Researcher: The target is a putative AraC family transcriptional regulator from Burkholderiales, possibly a single domain of it.

Target sequence: MAVDRAYRSEDLSIASLATRLSAPEYRLRRLINQRLGHRNFNAFVNGFRLAEAMAALADPGKRDLPVLTIALTAGFQSIGPFNRAFKTATGLTPTEFRREKLAES

Starting minibinder sequence: MSKKKKKKKKKKKRKKRIKRAQLELLRLILSIEGISDFVRRTASALFKIVETEDLDSDEMAIIIIILALMIRAVPEKDRRKLRRGFRRIIKA

The predicted pose of the binder on its target:
Amino acid sequence: MAVDRAYRSEDLSIASLATRLSAPEYRLRRLINQRLGHRNFNAFVNGFRLAEAMAALADPGKRDLPVLTIALTAGFQSIGPFNRAFKTATGLTPTEFRREKLAES
Amino acid sequence: MSKKKKKKKKKKKRKKRIKRAQLELLRLILSIEGISDFVRRTASALFKIVETEDLDSDEMAIIIIILALMIRAVPEKDRRKLRRGFRRIIKA
């Protein structure tokens, strides 16, 4: 049984990770916040969500994939929060980012 | 060697194999040109932790989850070789 099954369809939260690992939530927080240097778990998770979205927007094979689909696949619940977080992290809207990354023949 | 001592030695060997496989995967992730600054910084920090610290089983499992998140966050063209490295960690 592959461990990757544990991550496929579940809402990613510190509580859900603690439950799946049968591990105390405080240990997860200690590793992420204190050892990895991230301010809090939500910022840590959102960093990966945005990185996943950026990789999808820069992929020529996904040029026709709707921005909403990319946001939802990355784990955001709606387009508004995604657009705001994306603009804050990259300085560009998702559409502008895609245009710039795919500006080739 | 007692039964308890044999179990402890076997568990320590598995931890070493997992550690080695985790470091190999992190090295691969850090070699990818198209990763975001967030992924690069996180992978670098995690490499140092795995390299230098004596992690318990819970901490190692958490790191496996973080590695799975990183694989989703790299360009798709690079994911196949990372998934192969990830499978080595799971099989260890």

Modeller: Every structure and effect on binding here is a computed prediction, presumably a reasonable guess, but not a measurement.

Researcher: The first step makes D58I and E59L in the binder's third helix. D58 contacts target A23 and forms a salt bridge with target R27, while E59 pairs with target R35. What happens?

Modeller: Predicted affinity rises, and this becomes the parent sequence. I58 stays against target A23, and L59 meets target L31. Nonpolar packing may be worth more here than the lost salt bridges, especially as binder D56 and E53 still pair with those arginines.

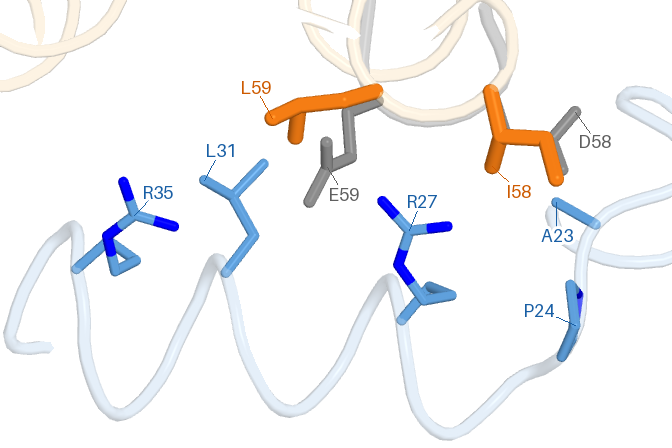
D58I and E59L near target A23, R27, L31 and R35, with old side chains gray, new ones orange and target residues blue. The close-ups each come from a single predicted structure, whose polar contacts are dashed; the text counts only contacts that most of the models share.

Researcher: What about I90Q, in the binder's fourth helix? I90 has no lasting contact with the target.

Modeller: It is predicted to be harmless but no help, so the parent sequence stays. Q90 makes no stable contact either, which probably explains the indifference.

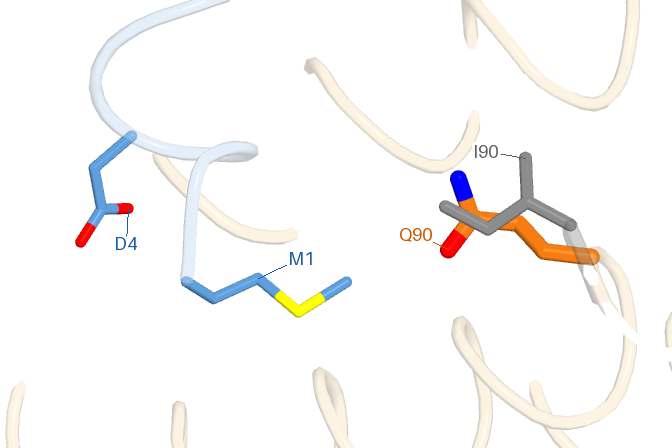
I90Q with target M1 and D4.

Researcher: Next come F38H and R40K in the second helix, with A61K in the third. Binder F38 lies against target H38, F44, G47 and F48, R40 has no regular partner, and A61 grazes target L21.

Modeller: That is a predicted gain, and all three are carried forward. Binder H38 keeps the ring's contacts and adds a hydrogen bond to the backbone of target F44. K61 reaches target L21, while K40 stays unengaged. Binder V39 and T42 now meet target F48, though T42 loses its hydrogen bond to target H38. A ring that can also hydrogen bond plausibly helps, but its share isn't isolated.

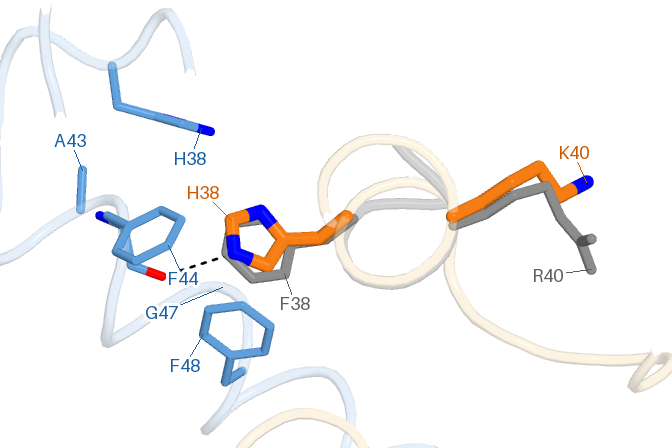
F38H and R40K with target H38, F44, G47 and F48.

Researcher: How about E53L, I62V and I65V? Binder E53, in a loop, pairs with target R35. In the third helix, I62 touches target L21, L28 and L31, and I65 touches target L21.

Modeller: Predicted affinity falls sharply, and the parent sequence stands. The variant has no reliable placement on the target, so its contacts can't be read. Removing a salt bridge while shortening two nonpolar side chains may cost too much at once.

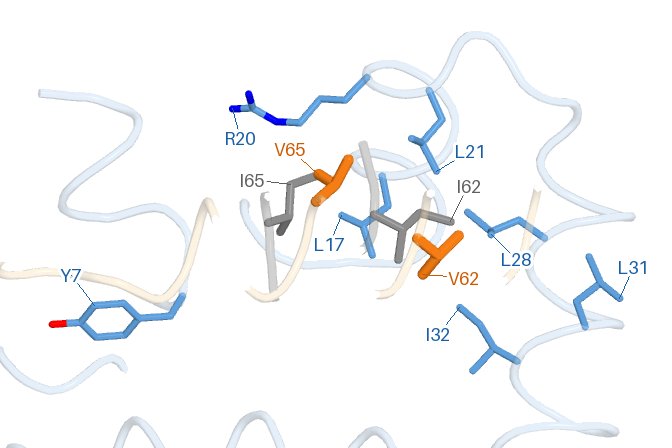
I62V and I65V with target L17, L21, L28 and L31.

Researcher: And I62V alone, at that same cluster of target leucines?

Modeller: Predicted affinity is about unchanged, and the substitution isn't kept. V62 lets go of target L21 but holds L28 and L31, which apparently suffices. The previous loss therefore points to E53L, I65V or the combination.

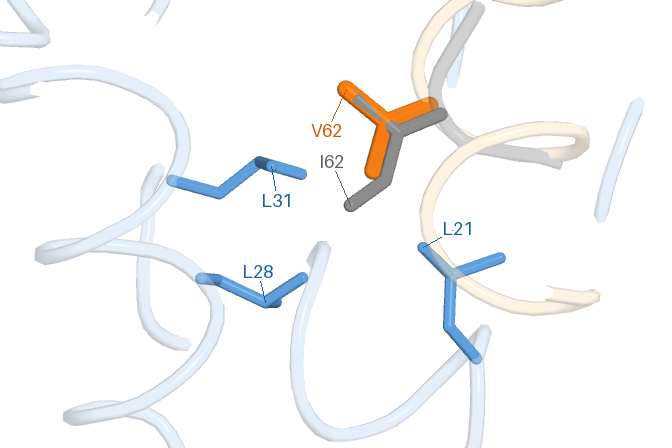
I62V with target L21, L28 and L31.

Researcher: What does L69F do? L69, in the third helix, rests on target F48.

Modeller: It is predicted to boost binding and joins the parent sequence. F69 touches target Y7 as well as F48, so the larger ring probably fills the space between these aromatics better. Elsewhere, binder T42 regains its hydrogen bond to target H38, K61 bonds to the backbone of target L21, and I58 shifts from target A23 to R27.

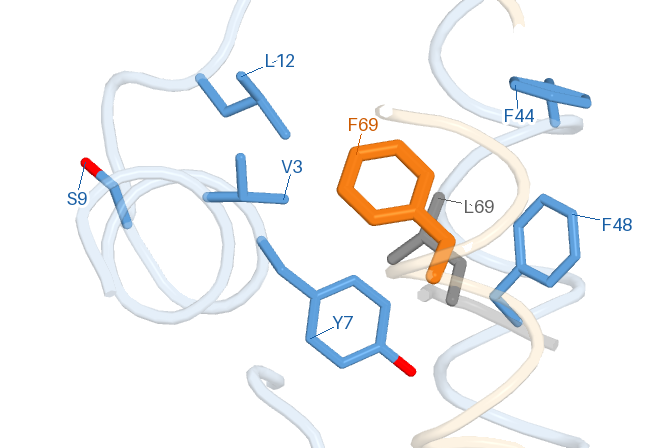
L69F with target Y7, L12, F44 and F48.

Researcher: Now H38R, A73I and V74A. Binder H38 has its ring packing and its bond to the backbone of target F44. A73, ending the third helix, touches target F48 and A51, and V74 skims target A55.

Modeller: The predicted loss is large, so none is kept. No trustworthy binding geometry emerges. Arginine may fit poorly where the ring sat, or isoleucine may crowd position 73, but these can't be separated.

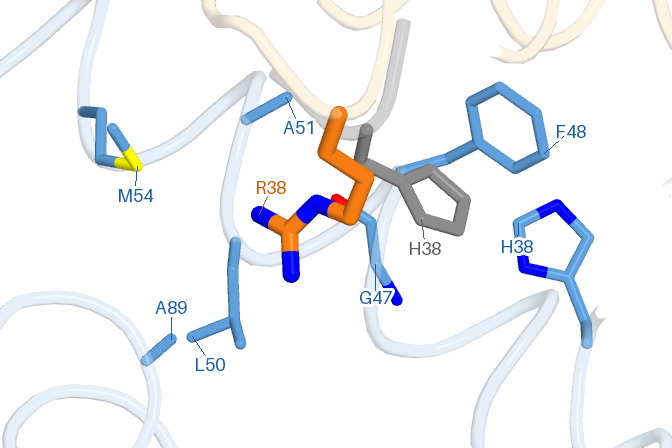
H38R, overlaid on the parent's pose, with target H38, G47, F48 and A51.

Researcher: What of L46Y, D56W and I65V? Binder L46 contacts target L36, D56 pairs with target R27, and I65 touches target V3, L17 and L21.

Modeller: Together they are expected to reduce affinity greatly and are dropped. Where this variant sits is uncertain. Two bulky aromatics, one replacing a salt bridge, could disrupt the fit, without the valine necessarily being at fault.

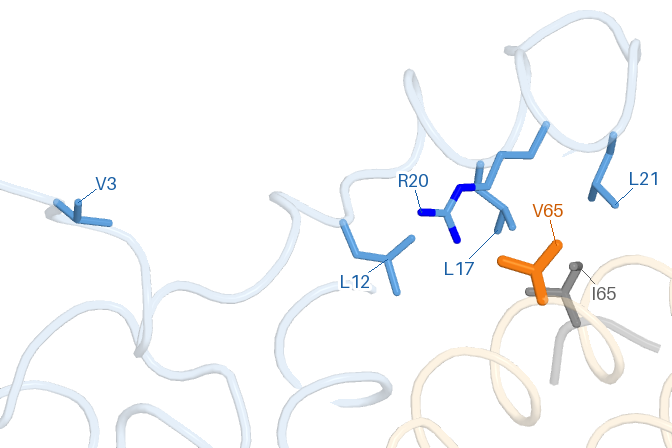
I65V with target V3, L17 and L21.

Researcher: Then E53Q, E76G and R79F. Binder E53 pairs with target R35. In the fourth helix, E76 pairs with target K62 but lies near the like-charged target D59, and R79 is also close to target K62.

Modeller: Predicted affinity drops steeply, leaving the parent sequence in place. There is no dependable complex to inspect. Losing the salt bridges, and putting flexible glycine into a helix, may outweigh any relief from repulsion.

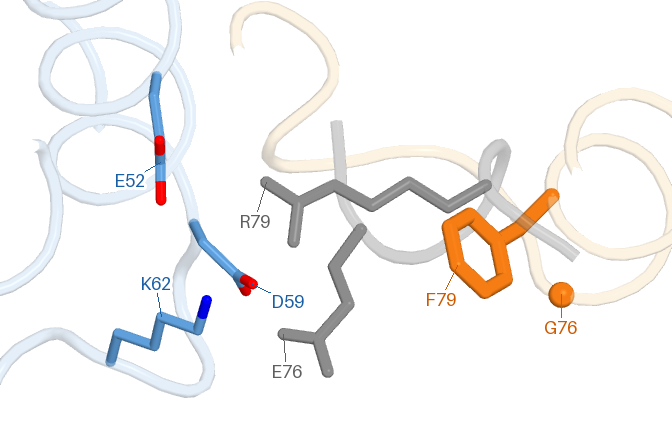
R79F and E76G, overlaid on the parent's pose, with target E52, D59 and K62.

Researcher: How do L59K, A73G and V74L fare? Binder L59 sits on target L31, A73 on target F48 and A51, and V74 brushes target A55.

Modeller: They are predicted to be harmful and aren't adopted. K59 gives up the leucine contact and puts a positive charge near target R35. G73 only grazes the surface, and L74 adds no packing. Repulsion and lost nonpolar contact are both plausible causes.

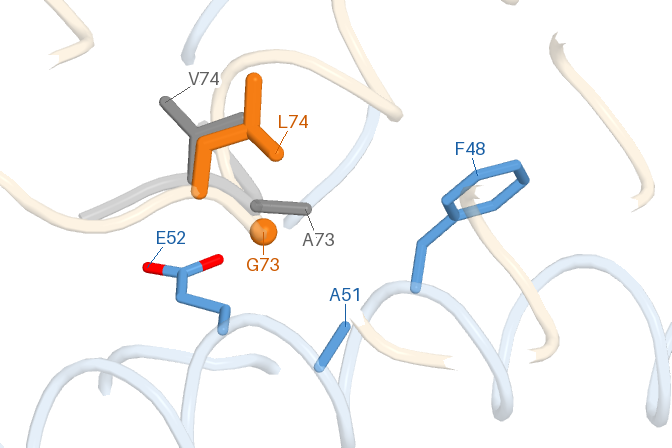
A73G and V74L with target F48, A51 and E52.

Researcher: Consider H38N, T42M and L46I, along the second helix. Binder H38 lies against target H38, F44, G47 and F48. T42 hydrogen bonds to target H38 and touches target F48, and L46 meets target L36.

Modeller: This step is predicted to diminish binding severely, so it is discarded. The binder finds no convincing position. Asparagine lacks the ring, methionine lacks the hydroxyl, and isoleucine branches differently from leucine, so the whole helix face may fit less well.

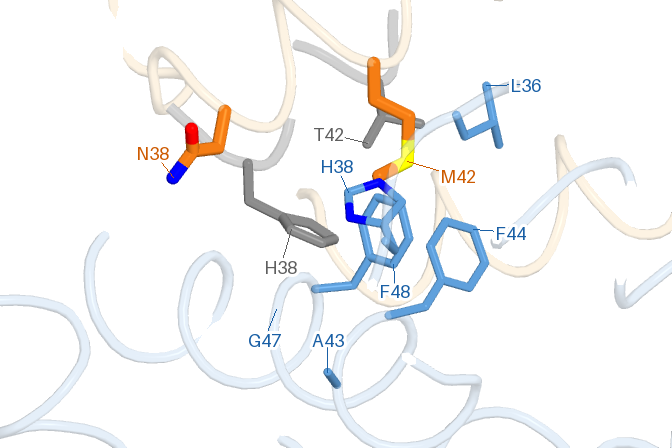
H38N and T42M, overlaid on the parent's pose, with target H38, F44 and F48.

Researcher: What about L59F with K61M? Binder L59 touches target L31, and K61 hydrogen bonds to the backbone of target L21.

Modeller: That brings a large predicted loss, and the parent sequence remains. F59 contacts target R27 instead of L31, and M61 touches target L21 without the hydrogen bond. Binder T42 loses its bond to target H38, while A45 and I58 lose their packing. The ring may be too bulky here, though the missing lysine could matter too.

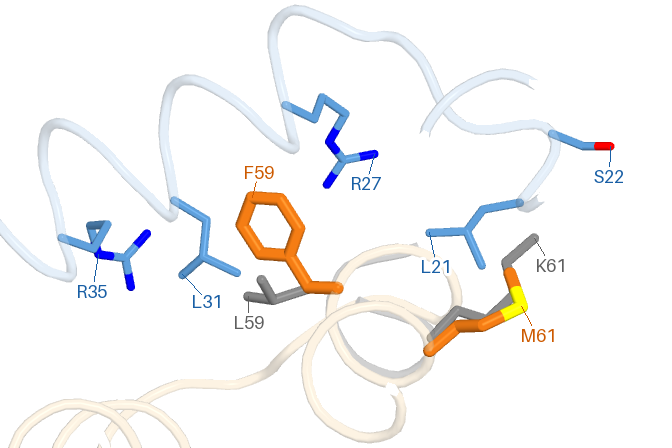
L59F and K61M with target L21, R27, L31 and R35.

Researcher: Next are V39I, I65V and R79K. Binder V39 touches target F48, I65 touches target V3, L17 and L21, and R79 sits near the positive target K62.

Modeller: These are expected to enhance affinity, and all enter the parent sequence. I39 extends to target A51, V65 retains target L17 and L21, and K79 no longer stays near target K62. Binder F69 adds target A6 and F44, while E76 loses its salt bridge. Fuller packing and less repulsion may both contribute. Valine is evidently acceptable at 65 here, which shifts suspicion to its companions in the earlier steps.

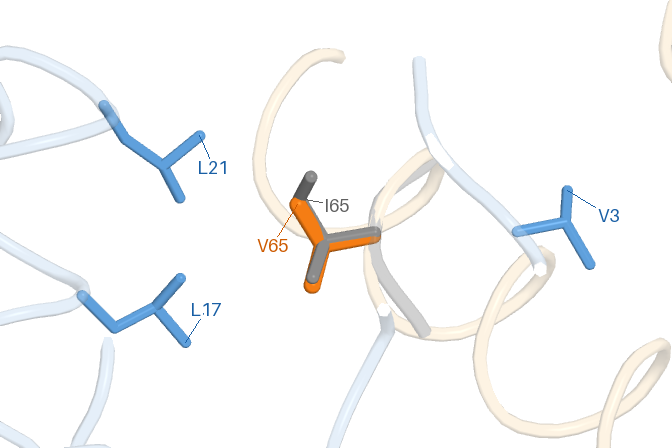
I65V with target V3, L17 and L21.

Researcher: And R41I, E76N and R83K? Binder R41 skims target G37 and H38, E76 now just grazes target D59 and K62, and R83, in the fourth helix, pairs with target D4.

Modeller: Predicted affinity holds about level, so the parent sequence is retained. All three new side chains make only glancing contact, and the salt bridge to target D4 disappears. These positions seem peripheral.

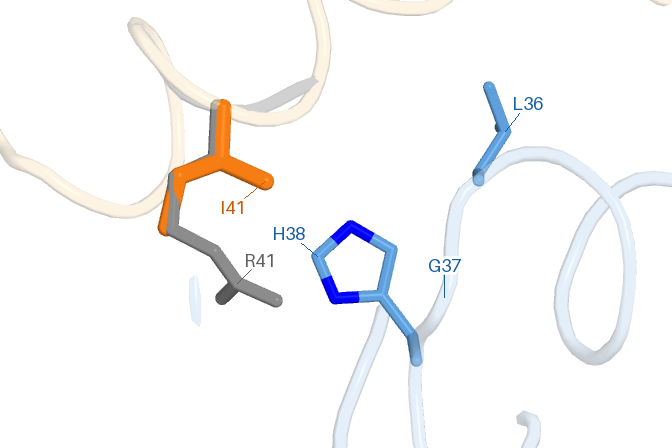
R41I with target L36, G37 and H38.

Researcher: What happens with E53S, K61D and F69M? Binder E53 pairs with target R35, K61 touches target L21 and bonds to its backbone, and F69 contacts target A6, Y7, F44 and F48.

Modeller: Predicted affinity falls, and they are set aside. S53 offers target R35 only a hydrogen bond, D61 hardly reaches target L21, and M69 keeps just target Y7 and F48. Binder R72 also loses its bond to the backbone of target D4. Each substitution thins a contact, so the cost may be shared.

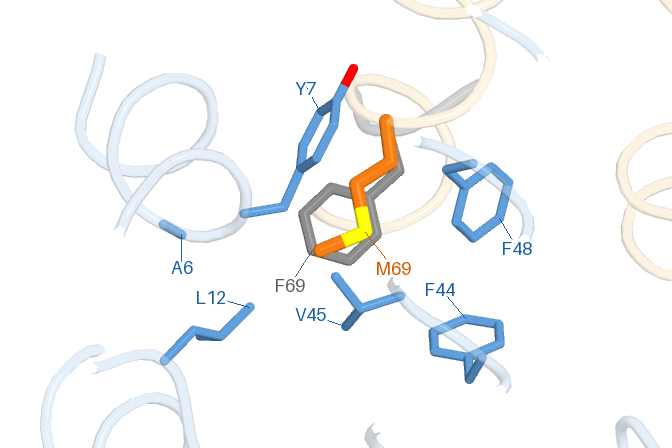
F69M with target A6, Y7, F44 and F48.

Researcher: Take I49M, R72V and P75F. Binder I49 rests on target R35, and P75 on target A55. R72 lies along target V3, D4, Y7 and R8, pairs with target E52, and bonds to the backbones of target D4 and T73.

Modeller: The result is a heavy predicted loss, and nothing is carried forward. The predictions settle on no clear arrangement. Valine can't reproduce arginine's reach or polar bonds, making R72V a natural suspect, though replacing proline could also reshape the loop.

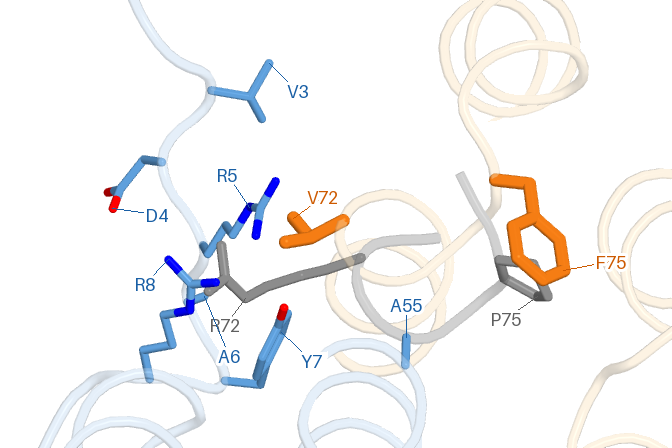
R72V and P75F with target V3, D4, Y7, R8 and A55.

Researcher: How about D56S, A68V and V74P? Binder D56 pairs with target R27, A68 touches target V3, and V74 lightly brushes target A55.

Modeller: They are predicted to be very harmful and are left out. With no credible docking, contacts can't explain the result. The lost charge, crowding at 68 and a stiffened loop are all candidates.

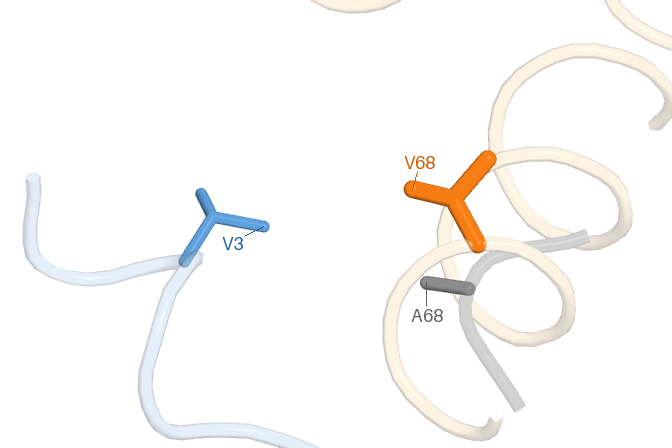
A68V with target V3.

Researcher: Which design comes out best overall?

Modeller: The one carrying F38H, V39I, R40K, D58I, E59L, A61K, I65V, L69F and R79K. Its predicted binding is far better than the starting design's, and its interface is modelled with confidence.

Final sequence: MSKKKKKKKKKKKRKKRIKRAQLELLRLILSIEGISDHIKRTASALFKIVETEDLDSILMKIIIVILAFMIRAVPEKDKRKLRRGFRRIIKA

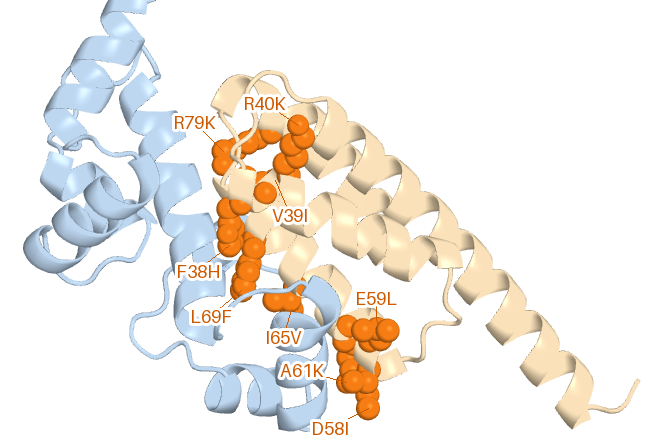
The final complex, with the target pale blue, the binder pale orange and side chains that differ from the start as orange spheres.

Researcher: So what does this target want from a binder?

Modeller: The predictions favor a largely nonpolar face on the second and third helices. Around target Y7, F44 and F48, they favor phenylalanine at binder position 69, the only gain isolated to one substitution, alongside histidine at 38, isoleucine at 39, threonine at 42 and alanine at 73. Against the target's leucines, they favor aliphatic side chains: leucine at 46 and 59, and isoleucine or valine at 62 and 65, with isoleucine nearby at 58.

Around that core, they favor keeping binder E53 and D56 opposite target R35 and R27, K61 at the backbone of target L21, and R72 beside target E52. Binder positions 41, 76, 83 and 90 look tolerant. Things to avoid are a positive charge or bulky ring at 59, losing the ring at 38, and stripping the charge from 53, 56, 61 or 72, though each warning rests on substitutions made in groups.